# Side-chain swaps in a nanobody against a Fis family regulator

The target is a Fis family transcriptional regulator from Catenovulum, possibly a single domain of it.

Target sequence: MNKKQIKKTEKQIIEQLTKVCHLALAQIEGFVWLTHKVNYDQLQSSLIVICVFDTQASASQAQLKQQQITLKDWIVEHLKTVNICLNKPDKQIKLDNEQACEKQHQGNWHARISQL

Starting nanobody, numbered sequentially along the chain: QVQLVESGGGLVQAGGSLRLSCAVSGRTLSNYDNGWFRQAPGKEREFVATINWNDGSTLYADSVKGRFTISRDTAKNMVFLQMNSLKIEDTALYYCAVLEPTKVNVGPIYGFRAYWGQGTQVTVSS

Here is the predicted structure of the unmutated complex.
């Protein structure tokens, strides 16, 4: 993709994932923030969304309530409105938590996310 | 340690206007978003609007865009929601929120630690 296309696509991703963040903040207990990473040479296969919970317990509770499915559906649906279709959503959408990052990476999210 | 007090709710006829206020006190915050969320009876809480405290940039839910305006008074630590052209569907408990970012060094970050007020009721009648 050229630089103009990359800037437009990044803006669209940010706008759509911000809407998903608002849904999650409103409805999913323990959800704190999300982020994404992407290689624009391989957009649909490389886009990863990381949804972060405050604790391991709240992340586990969200899985028991099947809220990871809800997050996946919101992300897939919103990205589809800007013509971004994830190749493998179950692998490209990840749940994580602050306690795990603290325990395993001493709170260094850059290090933790770079291993993805 | 962050305290949020909403006010300005009430009963209003459809097509009318209300202005909600939120006073933020407690711990000093340097960079955060303020938001309004709402919950109608029997429904999930939903996003309404946010404003970034530092640069004033705003975001609105599609259902309120063009009718609602979020603003801030940085000197008084207050955020406001001007609601015009109210519809029966706008009936809800409206919550003020502070969205405080974490200290992370990664790409774009959406959301953060949220602090919630107690809510103020808005009831729109026909």
């Amino acid at each position: 993709m050229n630089k103009k296309q990359i800037k437009k696509t990044e803006k669209q991703i940010i706008e759509q994932l911000t809407k998903v963040c608002h849904l999650a903040l409103a409805q999913i207990e323990g959800f704190v923030w999300l982020t994404h990473k992407v290689n624009y040479d391989q957009l649909q296969s490389s886009l990863i969304v990381i949804c972060v919970f405050d604790t391991q317990a709240s992340a586990s509770q969200a899985q028991l309530k099947q809220q990871q499915i809800t997050l996946k559906d919101w992300i897939v649906e919103h990205l589809k409105t800007v013509n971004i279709c994830l190749n493998k959503p179950d692998k490209q959408i990840k749940l994580d938590n602050e306690q795990a990052c603290e325990k395993q990476h001493q709170g260094n999210w850059h290090a933790r996310i770079s291993q993805l | 340690q962050v305290q949020l007090v909403e006010s300005g709710g009430g009963l209003v006829q459809a097509g009318g206007s209300l202005r909600l206020s939120c006073a933020v006190s407690g711990r000093t915050l340097s960079n955060y978003d303020n938001g309004w969320f709402r919950q109608a009876p029997g429904k999930e809480r939903e996003f309404v609007a946010t404003i970034n405290w530092n640069d004033g940039s705003t975001l609105y839910a599609d259902s309120v865009k063009g009718r609602f305006t979020i603003s801030r008074d940085t000197a008084k630590n207050m955020v406001f929601l001007q609601m015009n052209s109210l519809k029966i569907e706008d009936t809800a408990l409206y919550y003020c929120a502070v969205l405080e970012p974490t200290k992370v060094n990664v790409g774009p970050i959406y959301g953060f630690r949220a602090y919630w007020g107690q809510g103020t009721q808005v009831t729109v009648s026909s």

All structures and binding outcomes described here are computed predictions, not measurements.

1. Given N105T+G111E+R113S, predicted binding drops, so the starting nanobody remains the template, the best design so far. All three positions lie in the binder's CDR3 loop: N105 grazes target H110, G111 lies near target C21, V32 and W33, and R113 brushes target V32. The variant cannot be placed reliably, so its contacts are unknown. Glutamate may suit the largely nonpolar surroundings of G111 poorly.

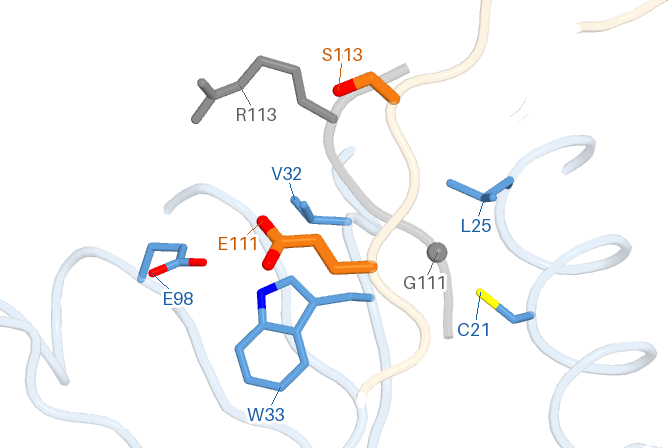
G111E+R113S near target C21, V32, W33 and E98, with old side chains gray, new ones orange and target residues blue. These views use one predicted model apiece and draw its polar contacts as dashes; the text counts only contacts that most of the models share.

2. If the binder acquires P108Y+R113M, the complex is predicted to be less stable. In the template, P108 rests against target I14 and H36, and a backbone hydrogen bond links it to target T35. Tyrosine frees the backbone and adds an aromatic ring, while methionine removes a peripheral charge. With no dependable model of the new complex, the two effects cannot be separated.

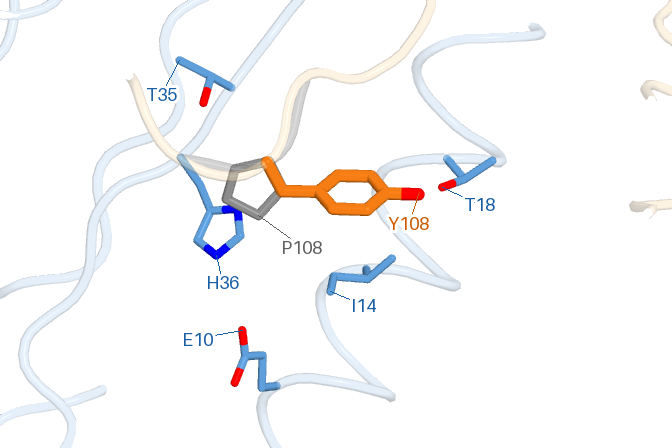
P108Y beside target I14, T35 and H36.

3. Modelled binding after Y110F+G111I+F112R is weaker. Binder Y110, in CDR3, lies against target helix residues I14, L17, T18 and C21 and strand residues L34, T35 and H36, and hydrogen-bonds to H36. The backbones of binder Y110 and F112 also pair with target L34 and V32, respectively. The new arrangement is uncertain, but phenylalanine lacks a hydroxyl for hydrogen bonding, and isoleucine could crowd the paired backbones.

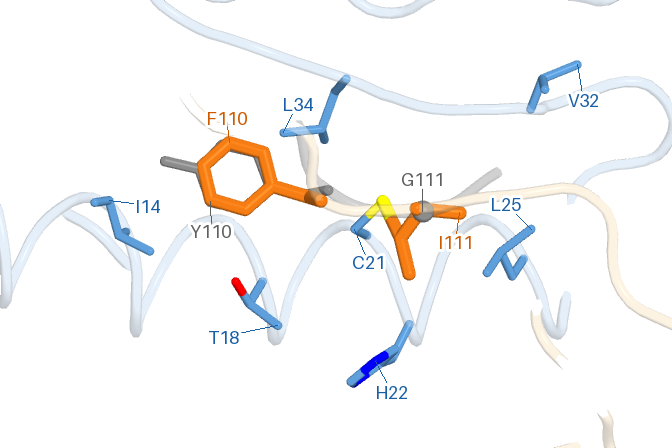
Y110F+G111I among target I14, T18, C21, V32 and L34.

4. The calculations indicate that V104T+P108G+Y110F disfavors complex formation. The template's V104, also in CDR3, contacts target W33 and W109. Threonine keeps valine's shape but would bring a polar group to these rings, while the other swaps loosen the loop and remove the tyrosine hydroxyl. Any could contribute, and no clear binding geometry emerges.

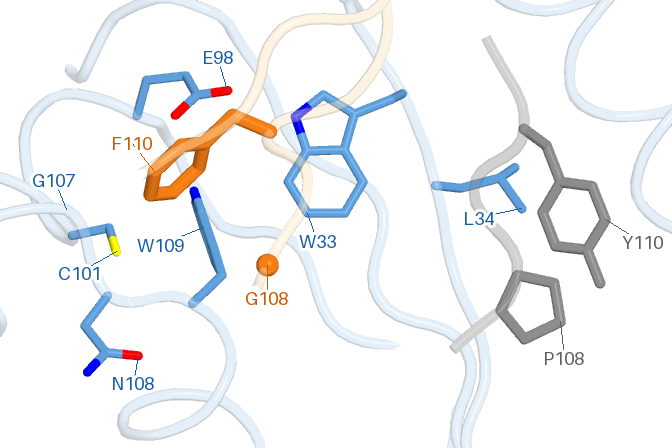
Y110F+P108G laid onto the template's pose, with target W33, L34, E98 and W109.

5. With L59G+N105G+P108L, expected binding falls. Binder L59, in CDR2, only skims target T18 and H22, and N105 is similarly peripheral. Leucine could in principle replace the nonpolar contact of P108 with target I14, but the variant's placement is unresolved. Adding two glycines while removing a proline may leave the binder too flexible.

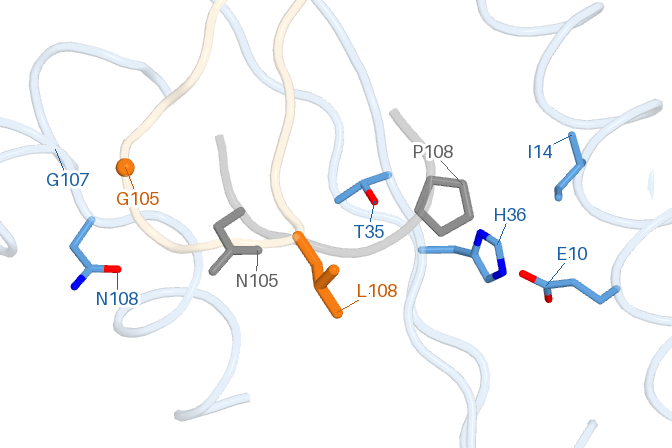
P108L+N105G superimposed on the template's pose, near target I14, T35, H36 and N108.

6. Once the binder carries T102F+P108G+I109L, the computed complex is less stable. In the template's CDR3, T102 sits against target W33, and I109 lightly touches target L34 and T35. Phenylalanine needs more room than threonine, and leucine branches at a different carbon from isoleucine. There are no trustworthy new contacts to show whether these changes or the glycine cause the loss.

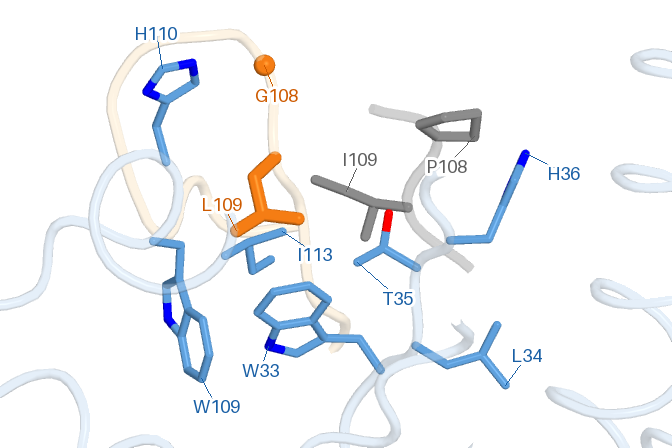
P108G+I109L laid onto the template's pose, with target W33, L34, T35 and H36.

7. After G107S+Y110M+G111I, predicted binding is weaker. Binder G107 makes only glancing contact with target T35, whereas Y110 bridges the target's helix and strand. Methionine is hydrophobic but offers neither a flat ring nor a hydroxyl, and replacing both glycines restricts how CDR3 can bend. Both explanations are inferences, since the variant finds no well-defined position.

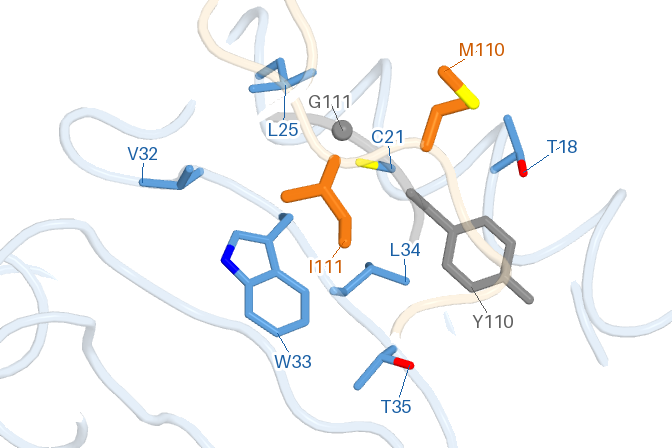
Y110M+G111I near target T18, C21, V32 and L34.

8. By calculation, L59P+P108G works against complex formation. Proline constrains the CDR2 backbone near target T18 and H22, and glycine removes the CDR3 ring that meets target I14 and H36. The resulting interface is uncertain, so distortion of one loop and lost packing in the other both remain plausible.

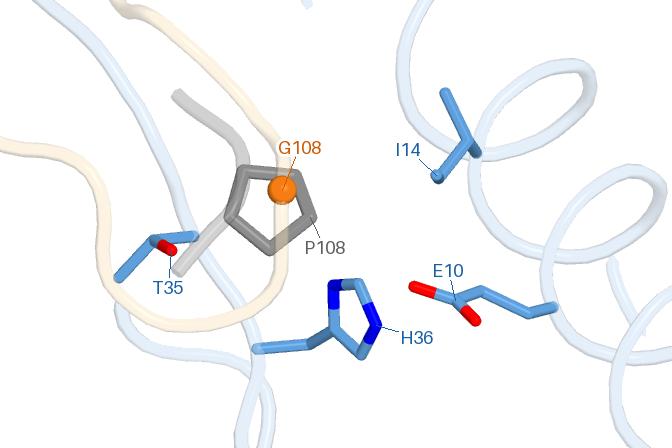
P108G beside target E10, I14, T35 and H36.

9. Given V104L+P108L+F112L, modelled binding declines. All three CDR3 positions stay nonpolar, yet the variant has no convincing fit. In the template, V104 meets target W33 and W109, P108 meets target I14 and H36, and F112 bonds through its backbone to target V32. The result suggests that shape matters here as well as hydrophobicity.

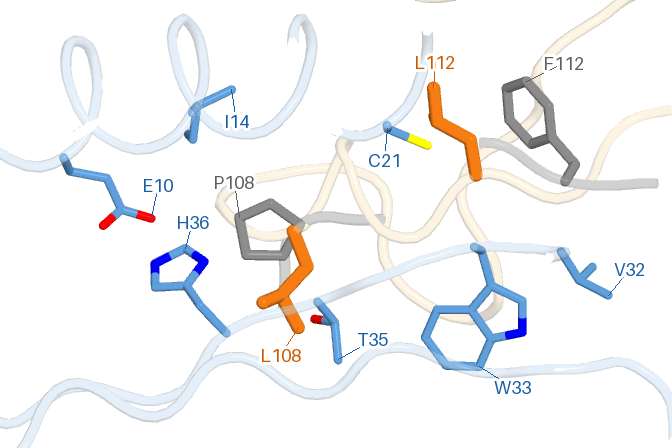
P108L+F112L with target I14, V32, W33 and H36.

10. Assuming the binder acquires P108G+F112Y, the complex is expected to be less stable. The template's F112 holds target V32 through backbone atoms, which tyrosine also has. Losing the side chain at binder position 108 therefore seems the likelier cause, although neither swap is tested alone and the new contacts are undetermined.

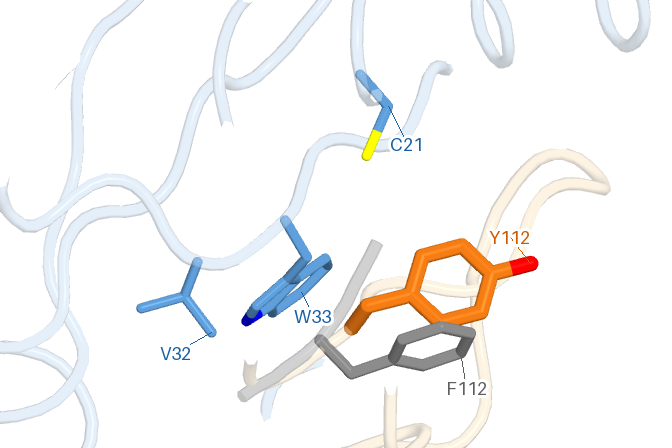
F112Y near target C21, V32 and W33.

11. Computed binding after L99H+P108I+Y110G is weaker. Binder L99, early in CDR3, makes a hydrophobic contact with target L25, for which histidine is a more polar partner. Y110G deletes the binder's most widely engaged side chain and would probably leave a gap between target I14, C21 and L34. The model is too uncertain to confirm this.

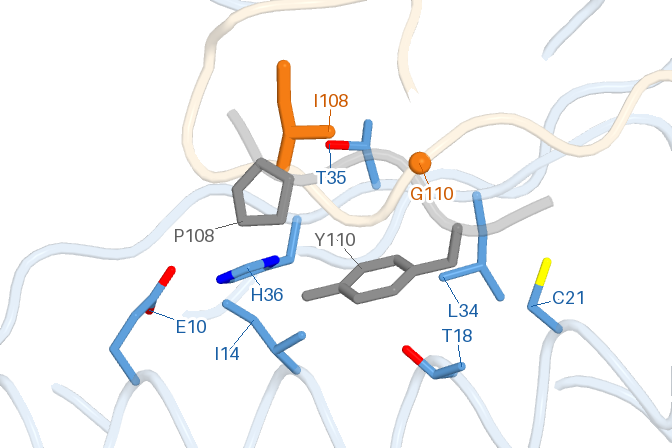
Y110G+P108I among target I14, T18, C21, L34 and H36.

12. The calculations indicate that P108M+Y110V+G111F disfavors the complex. Valine is probably too short to span the surface covered by the template's Y110, while phenylalanine adds bulk where G111 passes target C21, V32 and W33. Moving the aromatic ring one position along apparently does not compensate, though the bound arrangement is unclear.

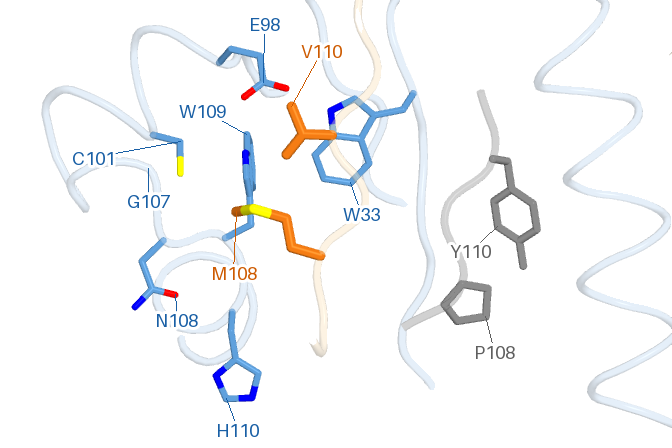
Y110V+P108M overlaid on the template's pose, with target W33, E98, W109 and H110.

13. With P108L+F112I+R113H, predicted binding drops, and the starting nanobody is still the template. Besides replacing the proline beside target H36, the swaps alter both CDR3 residues at positions 112 and 113, next to target V32. Isoleucine generally suits strand-like pairing, so the cause is not obvious, and no reliable new contacts are available to explain it.

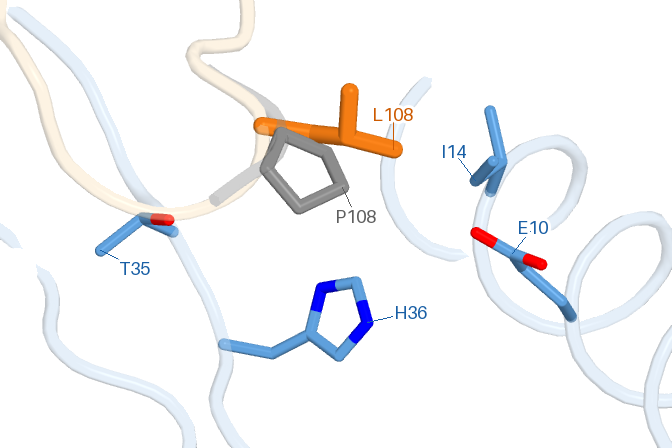
P108L beside target E10, I14, T35 and H36.

14. If the binder acquires D55G+A114V, the complex is predicted to be far more stable, and this design becomes the template. In CDR3, A114 scarcely reaches target L25, whereas the larger valine packs against this hydrophobic helix residue. Binder position 55, in CDR2, has no persistent target contact before or after, so any effect there is presumably indirect. Elsewhere, binder N105 gains hydrogen bonds to target N108 and the backbone of target W109 and H110, while binder P108 loses its packing with target I14. Better nonpolar contact and the new hydrogen bonds plausibly explain the gain, but neither swap can be credited alone.

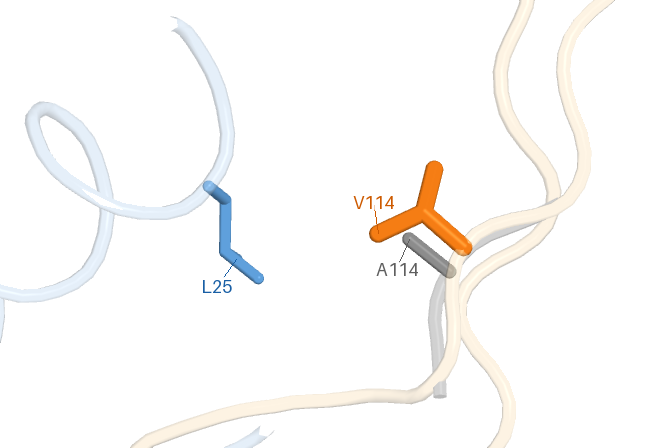
A114V beside target L25.

15. Modelled binding after V106I+I109W is much weaker. In the new template, V106 nestles among target W33, W109, H110 and I113, and I109 also leans on target W33. Both swaps enlarge side chains around that same tryptophan. Overcrowding is a reasonable inference, although the variant cannot be positioned with confidence.

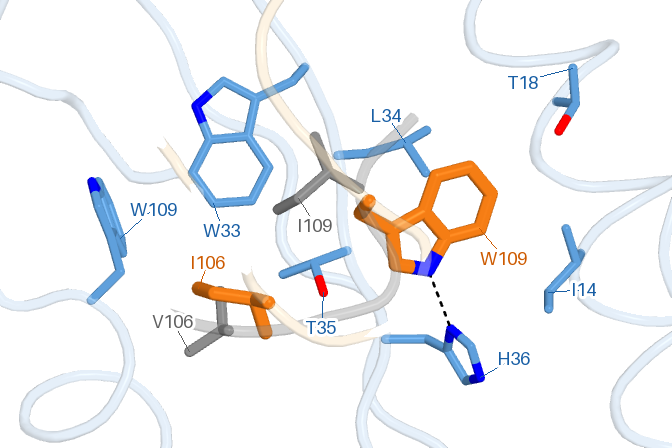
V106I+I109W near target W33, L34, T35 and W109.

16. By calculation, N105S+P108G+G111V strongly disfavors complex formation. Serine is shorter than asparagine and may be unable to reproduce the hydrogen bonds from binder N105 to target N108, W109 and H110. Glycine also removes the ring lying against target H36, and valine adds bulk near target V32. No settled geometry distinguishes these possibilities.

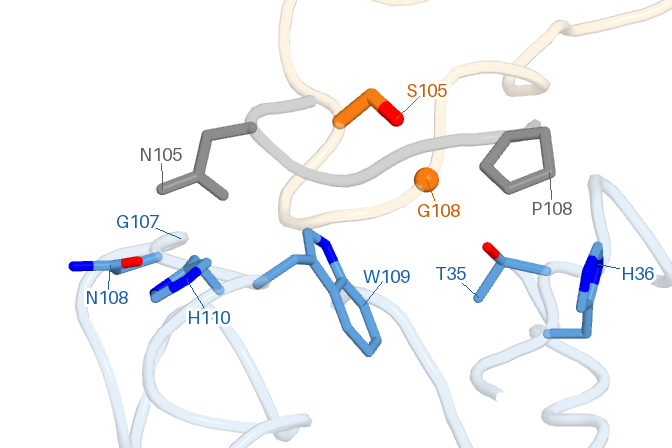
N105S+P108G laid onto the template's pose, with target T35, H36, N108, W109 and H110.

17. Given P108R+I109V+F112Y, predicted binding rises, and all three swaps join the template. Binder R108 keeps the backbone hydrogen bond to target T35 and packs against target I14 in place of H36, probably using the nonpolar stretch of its long side chain. Proline is thus not essential here, at least in this background. The smaller V109 retains contact with target W33, and Y112 adds packing with target L25 while preserving the backbone pairing with target V32. Binder V106 gives up its packing with target W33 and H110. The gains appear to outweigh the losses, but credit belongs to the combination, since F112Y also appears in the less favorable design 10.

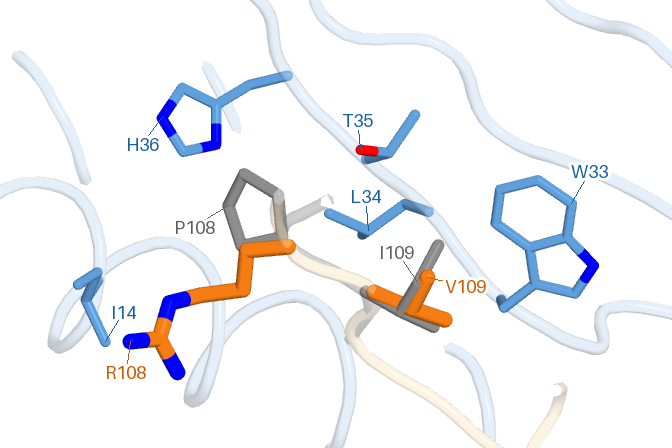
P108R+I109V with target I14, W33, T35 and H36.

18. Once the binder carries N105G+Y110F, the computed complex is far less stable, and the template is kept. Glycine removes the amide that likely ties binder N105 to target N108, W109 and H110. Phenylalanine keeps the ring of binder Y110 but loses the hydroxyl that presumably bonds to target H36. The variant has no dependable placement, and the result suggests that at least one of these polar anchors matters greatly.

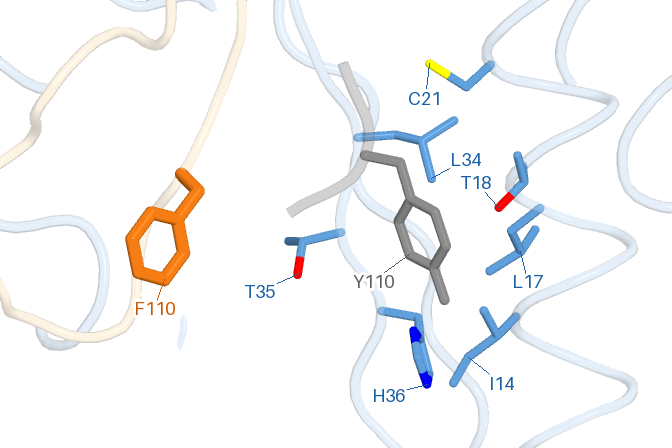
Y110F superimposed on the template's pose, among target I14, L17, T18, C21, L34 and H36.

The best design overall is design 17, which carries D55G+P108R+I109V+F112Y+A114V and is predicted, with a confidently modelled interface, to bind far better than the starting nanobody.

Final sequence: QVQLVESGGGLVQAGGSLRLSCAVSGRTLSNYDNGWFRQAPGKEREFVATINWNGGSTLYADSVKGRFTISRDTAKNMVFLQMNSLKIEDTALYYCAVLEPTKVNVGRVYGYRVYWGQGTQVTVSS

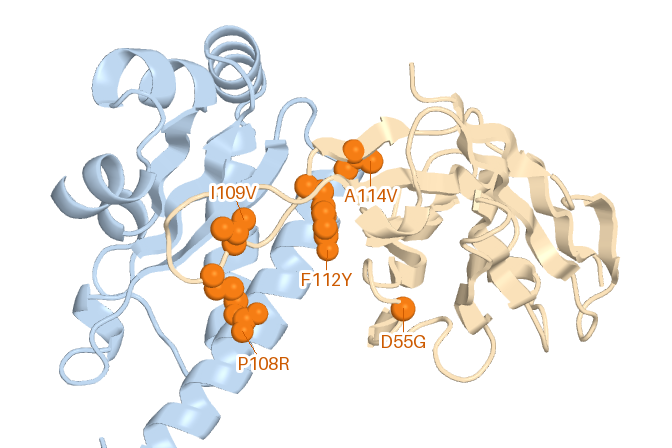
The whole final complex, with the target pale blue, the binder pale orange and the side chains that differ from the start as orange spheres.

The predictions favor a binder whose CDR3 runs along the target strand from V32 to H36, held by backbone hydrogen bonds at binder positions 108, 110 and 112. They favor tyrosine at binder position 110, bridging helix and strand, and asparagine at 105, bonding to target N108, W109 and H110. Compact side chains (binder T102, V104, V106 and V109) suit the surface around target W33 and W109. Binder Y112 and V114 supply nonpolar contact with target L25, R108 reaches target I14, and R113 forms a salt bridge with target E98. Outside CDR3, binder F37, E44, R45, F47 and L59 cover target H22, A26 and Q27.

The predictions disfavor combinations that replace binder Y110 or N105, add a side chain at G111, put glycine at 108, or enlarge 106 and 109 together. Every design changes several residues at once, so each preference for a single position remains an inference.